Scientist: Which surface does this 92-residue minibinder cover on its target, a PilZ domain-containing protein from an Acidobacteriota bacterium?

Target: MRVTAGEKRETPRIQPFVASCHVVDGTRRYAAYLTDLSLAGARISCDAAPPQPEAWIVLEVRLGRPPSRVRLQAQVRWVGLGRGTHHFGVTFHLDQEGQRTLAAVLEEFHRRAAELA

Starting binder: QRRRVIEKFRRVALRVIKKLKRKGFGEEAEIFAKAFLQFLKKIKKHGHHHSLEFDEEDEELLRALFKAAQGIPEEEQDEFFDPFRLFYAAVQ

Here is the predicted structure of the unmutated complex.
């Protein structure tokens, strides 16, 4: 799989980023959840019909502490159909503000994880 | 010092469970507690953490958490996911 969240080579430190979200895909808006999140993209799982490959979507997710709603423009790169849960990977297309916001969220998360360890 | 991390995670999980029950999300808190125990069993059973890859068991756990989270107001749903992502990251 060659998606943004999994761009790291095989390492024992793969770190899933799990969160509730909503996917906006044309006329549809549905609940889903992240299984991975990076500055470059995300891996999403959903029970609803997934978007088409190459589709443009918006990912709505509450991030940070305290959580606040962030909207992330993304393009679907791959789709995997399952028996009740479907999966897809996206790449983000963010302006500078969006990039800074996401970077700050991820840095805070890593700091919290390091403090816990 | 995996034992210390597990103890810290247990304290965080118990705080989340109490908060959810206090807010009226008792059924959701029960699902969280079961998932927490199931996740702890997985970590303790494998001892070494070379690759806690996202497998089918993890998928089912997260899907159950996701379904339970739908019974909670959107702004509260992170309560279910934050402890799991933090603990998973901390034990790497």
């Amino acid at each position: 799989m060659r998606v943004t969240a999994g761009e790291k080579r095989e390492t024992p430190r793969i770190q899933p980023f799990v969160a509730s979200c909503h996917v906006v895909d044309g006329t549809r808006r549905y609940a889903a959840y992240l299984t991975d999140l990076s500055l470059a993209g995300a891996r999403i799982s959903c029970d609803a019909a997934p978007p088409q490959p190459e589709a443009w979507i918006v990912l709505e997710v509450r991030l940070g502490r305290p959580p606040s709603r962030v909207r992330l423009q993304a393009q679907v790169r791959w789709v995997g159909l399952g028996r009740g849960t479907h999966h897809f990977g996206v790449t983000f297309h963010l302006d500078q503000e969006g990039q800074r916001t996401l970077a700050a969220v991820l840095e805070e998360f890593h700091r919290r994880a390091a403090e816990l360890a | 010092q995996r034992r210390r991390v597990i103890e810290k995670f247990r304290r965080v999980a118990l705080r989340v469970i109490k908060k959810l029950k206090r807010k009226g999300f008792g059924e959701e808190a029960e699902i969280f507690a079961k998932a927490f125990l199931q996740f702890l069993k997985k970590i303790k059973k494998h001892g070494h953490h070379h690759s806690l890859e996202f497998d089918e068991e993890d998928e089912e756990l997260l899907r159950a958490l996701f379904k339970a989270a739908q019974g909670i107001p959107e702004e509260e749903q992170d309560e279910f996911f934050d402890p799991f992502r933090l603990f998973y990251a901390a034990v790497q």

Colleague: It covers several strands, neighboring loops and the final helix, mainly using its own third and fourth helices. All structures and binding outcomes here are computed, not measured.

Scientist: Should binder substitutions Glu53Pro+Arg63His+Asp82Glu go forward?

Colleague: Yes, predicted binding improves, making this variant the baseline for comparison. In helix 3, His63 trades arginine's salt bridge with target Asp47 for a hydrogen bond, keeps one to Thr85, and rests against both and Tyr33. Glu82 preserves the salt bridges to target Arg65 and Arg112, and loop position 53 stays out of contact. The compact histidine ring may fit better, but its effect isn't isolated.

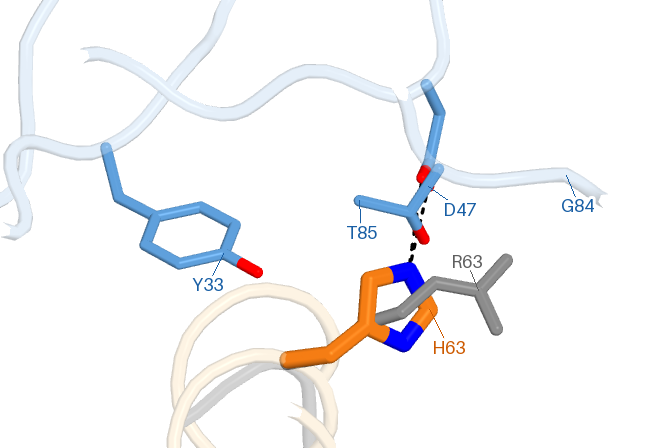
Binder Arg63His, old side chain gray and new orange, with target Tyr33, Asp47 and Thr85 in blue. Here and below, any dashes link polar atoms that lie close in one sampled model; a bond that most other predictions lack is treated as absent in the text.

Scientist: What happens to affinity with Arg2Thr+Arg85Met+Tyr88Ala?

Colleague: Predicted affinity falls sharply. In helix 4, Met85 still touches target Phe17, Val18 and Phe109 but cannot reproduce arginine's hydrogen bond to the Val18 backbone. Ala88 loses target Pro16, while position 2 makes no contact. Either loss could matter.

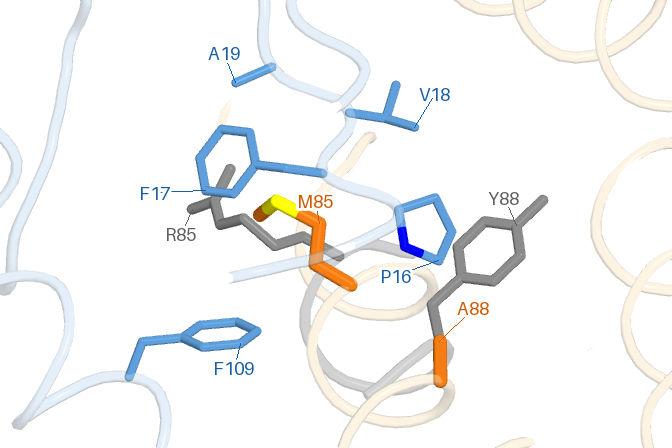
Binder Arg85Met+Tyr88Ala with target Pro16, Val18 and Phe109.

Scientist: Would Lys8Asp+Glu75Met+Tyr88Phe give a firmer hold?

Colleague: No, the modeled hold is much weaker. Asp8 in helix 1 meets target Leu116, which binder Phe87 loses. Met75 keeps target Arg62, and Phe88 keeps Pro16 while adding Val18. These contacts don't readily explain the drop.

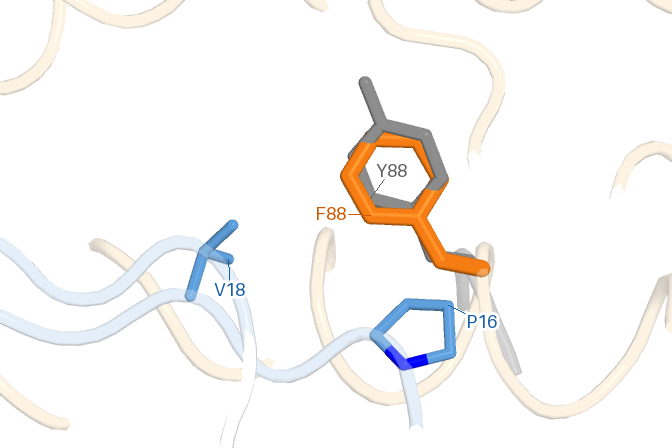
Binder Tyr88Phe with target Pro16 and Val18.

Scientist: Could Ser51Gln+Leu62Met+Phe66Trp boost binding?

Colleague: No, predicted binding stays level, so the baseline stands. In helix 3, Trp66 adds contact with target Asp47 and a hydrogen bond to the Ala32 backbone, which phenylalanine's ring cannot donate. Met62 loses target Tyr33 and Gln51 loses Arg13, perhaps offsetting that.

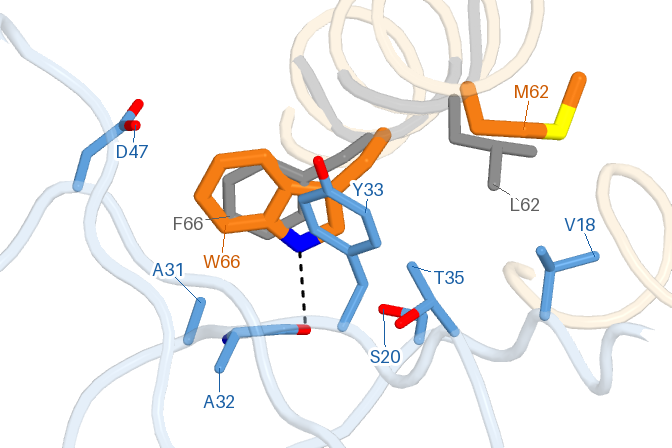
Binder Leu62Met+Phe66Trp with target Val18, Ala32, Tyr33 and Asp47.

Scientist: How would Ser51Val+Phe54Lys+Glu74Phe change engagement?

Colleague: It weakens greatly in the prediction. Binder loop positions 51 and 54 release target Arg13, Pro16 and Thr35. In helix 4, Phe74 touches more strand residues but forfeits glutamate's hydrogen bond to target His22 and salt bridge to Arg29. Extra packing apparently cannot cover these losses.

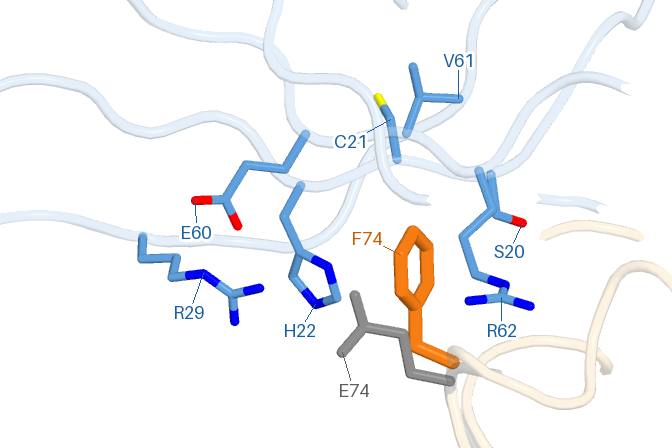
Binder Glu74Phe with target His22, Arg29 and Arg62.

Scientist: Is Gln1Ser+Leu62Ile+Ile72Val worth keeping?

Colleague: Yes, predicted binding improves, and this becomes the baseline. Ile62 touches target Val18 and Tyr33 as leucine does, and loop positions 1 and 72 make no lasting contact. Elsewhere, binder Lys8, Phe54 and Phe81 gain packing with target Leu116, Arg13 and Tyr33, respectively. That suggests subtly better seating, attributable to no single substitution.

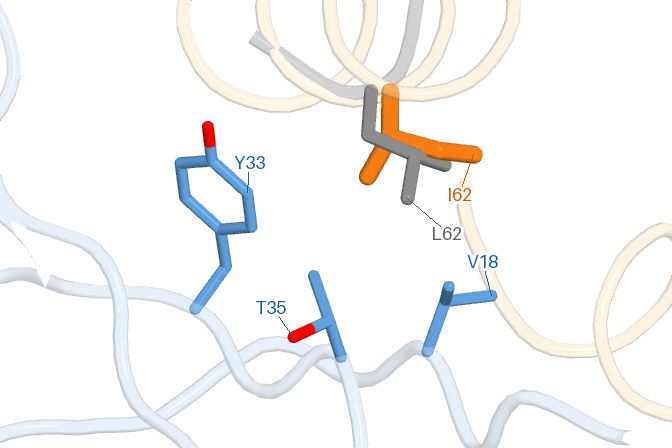
Binder Leu62Ile with target Val18, Tyr33 and Thr35.

Scientist: What does Ser51Gly+Phe66Trp+Tyr88Leu do to affinity?

Colleague: Computed affinity drops steeply. Trp66 again bonds to the target's Ala32 backbone and position 51 makes no contact, but Leu88 only grazes target Pro16. Binder Gln92 also loses its hydrogen bond to target Ile14. Aromatic rings stack well on proline, so leucine may be a poor replacement.

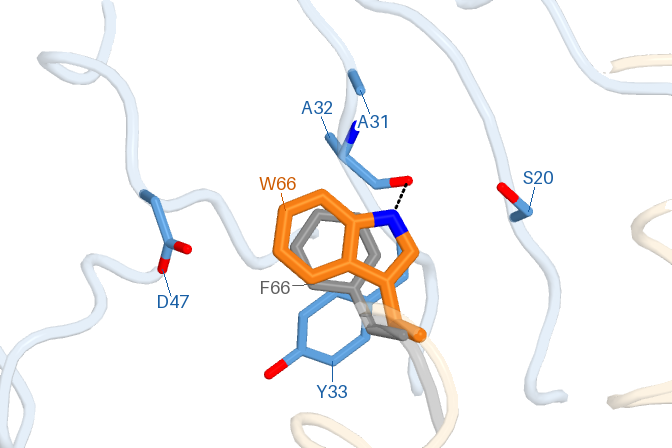
Binder Phe66Trp with target Ser20, Ala32 and Tyr33.

Scientist: Would the binder hold more firmly with Ser51Gly+Phe66Trp+Ala90Val?

Colleague: No, the predicted hold is similar, and the baseline stays. Val90 in helix 4 adds target Ala113, while some packing disappears elsewhere. This variant shares two substitutions with the previous one, pointing to Tyr88Leu as the likely problem there, unless Val90 compensates here.

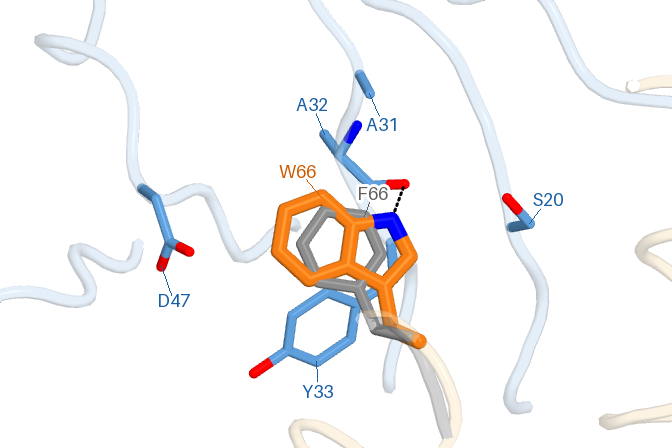
Binder Phe66Trp with target Ala31, Ala32, Tyr33 and Asp47.

Scientist: Could Phe54Ile+His63Pro+Arg85Met strengthen binding?

Colleague: No, expected binding is far weaker. Positions 54 and 63 lose their target contacts, Met85 lacks the hydrogen bond to target Val18, and the binder shifts. Proline may also distort helix 3.

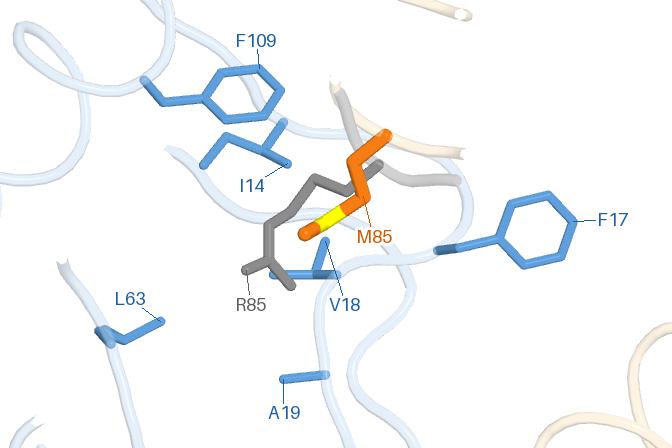
Binder Arg85Met with target Ile14, Phe17, Val18 and Phe109.

Scientist: How does engagement respond to Phe54Leu+His63Phe+Phe81Ile?

Colleague: Modeled engagement is much poorer, and the binder again moves. Leu54 disengages, and Phe63 keeps target Tyr33 but cannot hydrogen-bond to Asp47 or Thr85. In helix 4, Ile81 merely brushes target Val18, where phenylalanine spans Val18, Ala19, Ser20 and Tyr33. Hydrophobicity alone seems insufficient.

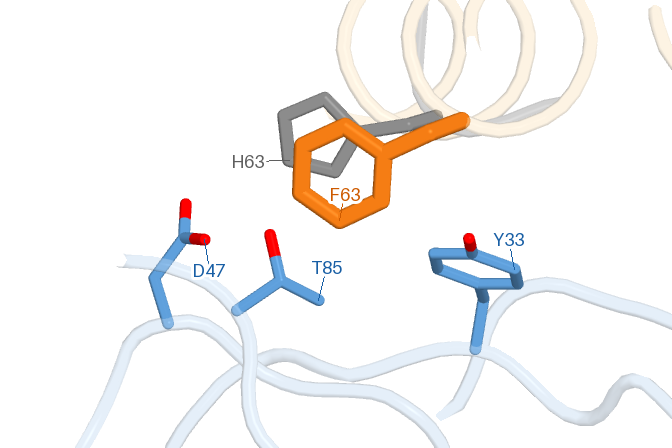
Binder His63Phe with target Tyr33, Asp47 and Thr85.

Scientist: Should Glu74Arg+Gln77Glu+Tyr88Gln be carried forward?

Colleague: No, predicted binding suffers badly. Arg74 loses target His22 and Arg29, plausibly because the two arginines repel. Glu77 retains the hydrogen bond to target Ser20, but Gln88 hardly reaches Pro16, so the charge reversal isn't the only suspect.

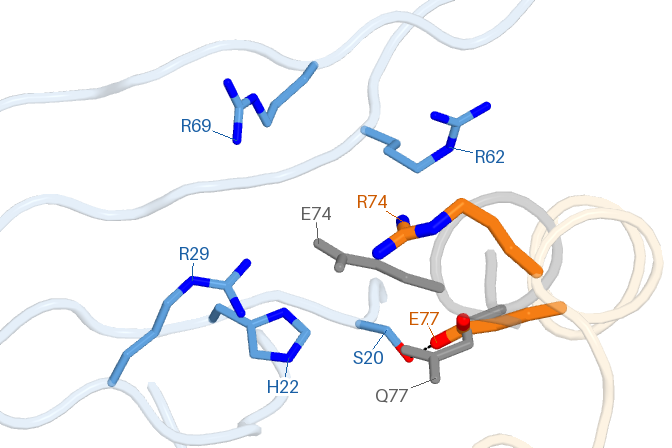
Binder Glu74Arg+Gln77Glu with target Ser20, His22, Arg29 and Arg62.

Scientist: Where does affinity go with Phe54Thr+Phe66His+Glu82Trp?

Colleague: Far down, by prediction. The binder has no reliable placement, so its new contacts are unknown. The variant removes two phenylalanines that lie against the target and the carboxylate pairing with target Arg65 and Arg112, any of which could matter.

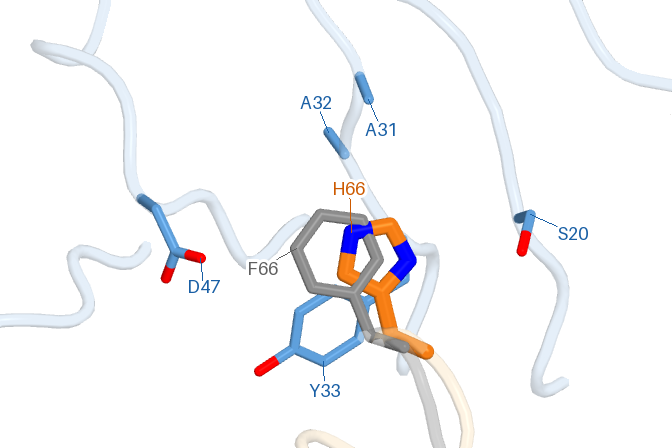
Binder Phe66His with target Ala31, Ala32 and Tyr33.

Scientist: Would Glu59Ala+Phe87Tyr+Gln92Met tighten the grip?

Colleague: No, the computed grip is about the same, and the baseline remains. Ala59 in helix 3 loses the salt bridge to target Arg43, Tyr87 leaves target Leu116, and terminal Met92 drops the hydrogen bond to target Ile14. These contacts appear dispensable.

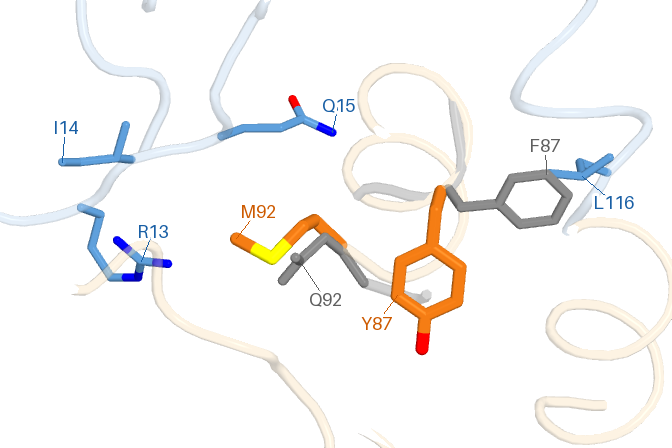
Binder Phe87Tyr+Gln92Met with target Ile14, Gln15 and Leu116.

Scientist: Might Phe54Ser+Leu86Met+Ala90Glu improve binding?

Colleague: No, a large loss is predicted. Ser54 gives up the phenylalanine's contacts. Along the target's final helix, binder Met86 loses Ala113 and binder Glu90 loses Leu116. A charge may suit that largely nonpolar patch poorly, though the loop substitution could also explain the result.

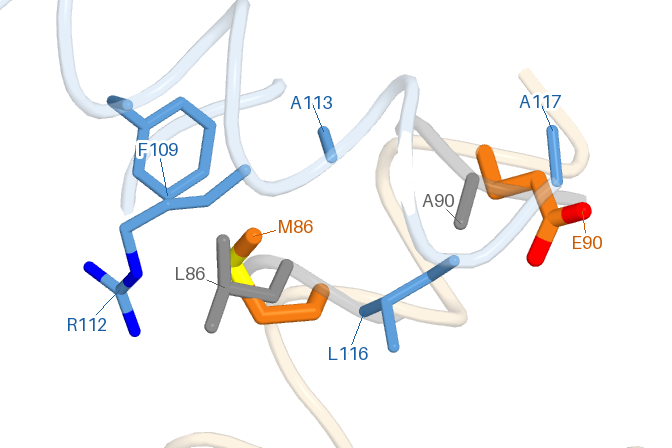
Binder Leu86Met+Ala90Glu with target Phe109, Ala113, Leu116 and Ala117.

Scientist: How would His63Tyr+Gln70Tyr+Gln77Leu affect engagement?

Colleague: It is predicted to weaken severely. Tyr63 keeps histidine's packing and its hydrogen bond to target Asp47, but not the one to Thr85. Leu77 cannot hydrogen-bond to target Ser20, and position 70 stays out of contact. The missing polar bonds are plausible causes.

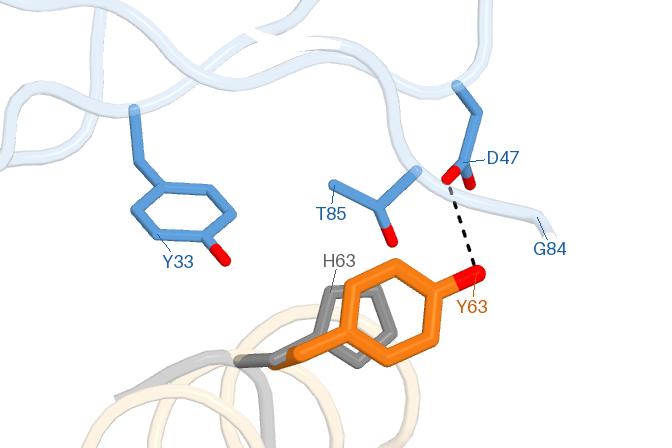
Binder His63Tyr with target Tyr33, Asp47 and Thr85.

Scientist: Does Glu59Asp+Phe81Tyr+Tyr88Phe belong in the design?

Colleague: No, predicted binding declines. Asp59 keeps target Arg43, Phe88 keeps target Pro16, and Tyr81 exchanges contact with target Tyr33 for a hydrogen bond to Ser20. Binder Glu74 also loses its salt bridge. Both variants containing Phe88 fare worse, so tyrosine's hydroxyl may matter, although no contact shows why.

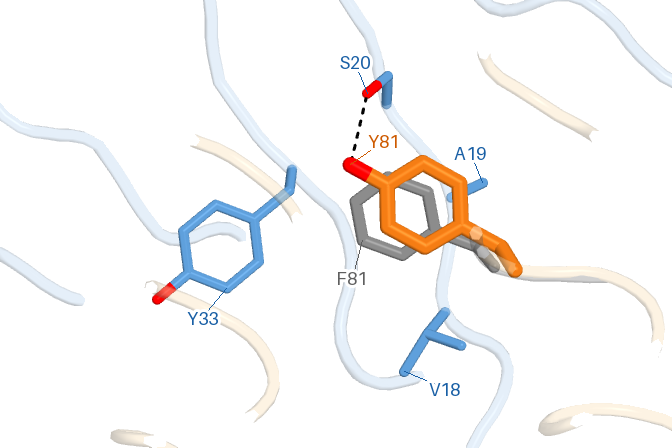
Binder Phe81Tyr with target Val18, Ser20 and Tyr33.

Scientist: What happens to affinity with Phe54Trp+Glu59Gln+Phe66Met?

Colleague: Modeled affinity falls a long way. Trp54 retains only target Pro16, losing Arg13, Val18 and Thr35. Met66 keeps target Tyr33 but loses Ala31 and Ala32, and Gln59 forms no salt bridge. Phenylalanine's particular shape may count at 54, and a flat ring at 66.

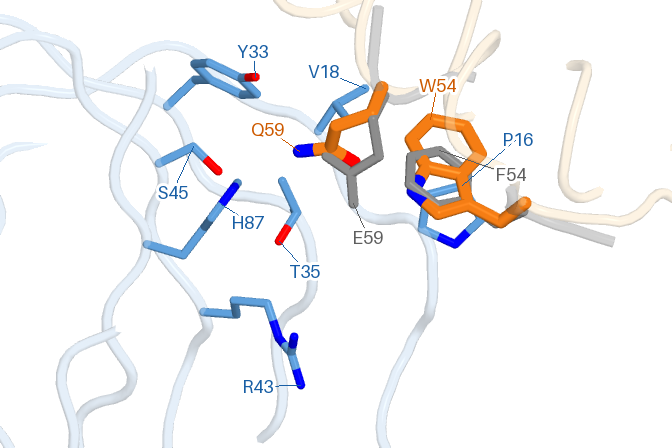
Binder Phe54Trp+Glu59Gln with target Pro16, Val18, Thr35 and Arg43.

Scientist: Would Glu59Asp+Glu75Lys+Arg85Ser hold the target more firmly?

Colleague: No, less firmly in the prediction. Ser85 keeps a hydrogen bond to the target's Val18 backbone but loses packing against Phe17 and Val18, suggesting arginine's length is useful too. Asp59 loses its salt bridge, Lys75 makes no contact, and binder Glu74 leaves target His22, so the cause is uncertain.

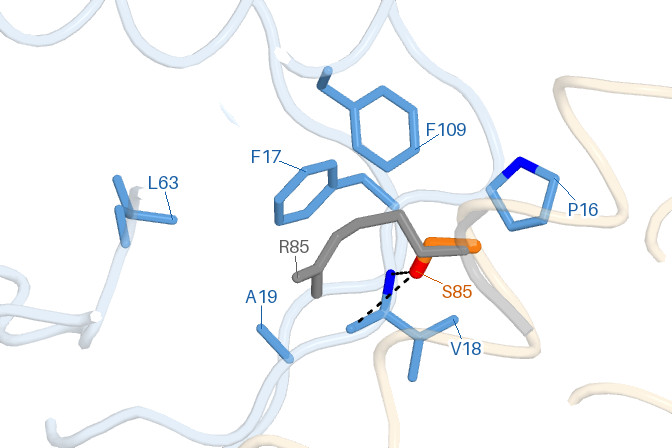
Binder Arg85Ser with target Phe17, Val18 and Phe109.

Scientist: Which design comes out best overall?

Colleague: The predictions favor the one combining Glu53Pro+Arg63His+Asp82Glu with Gln1Ser+Leu62Ile+Ile72Val, whose interface is modeled with confidence.

Final binder: SRRRVIEKFRRVALRVIKKLKRKGFGEEAEIFAKAFLQFLKKIKKHGHHHSLPFDEEDEELIHALFKAAQGVPEEEQDEFFEPFRLFYAAVQ

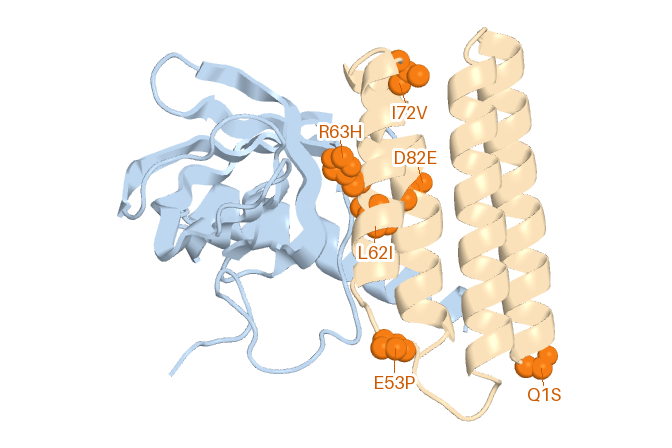
The final complex, target pale blue and binder pale orange, with side chains that differ from the start as orange spheres.

Scientist: So what does this target want from a binder?

Colleague: The predictions favor well-fitted rings on its strands and adjoining loop: binder Phe54 against target Pro16 and Thr35, Phe81 across Val18 to Ser20, Tyr88 on Pro16, and phenylalanine or tryptophan at 66 over Ala31 to Tyr33. Aliphatic side chains complete the packing, with binder Ile62 on target Val18 and Tyr33, and binder Leu86 and a small nonpolar residue at 90 on the final helix.

They also favor matched polar partners: binder His63 with target Asp47 and Thr85, Glu74 with His22 and Arg29, Gln77 with Ser20, and Glu82 with Arg65 and Arg112. Binder Arg85 supplies both packing and a bond to the target's backbone.

Because substitutions come in groups, these preferences are inferences. Binder positions 59, 87 and 92 look tolerant, while the predictions argue against replacing Phe54, Arg85 or Tyr88, or trading the hydrogen bonds at 63, 74 and 77 for hydrophobic bulk.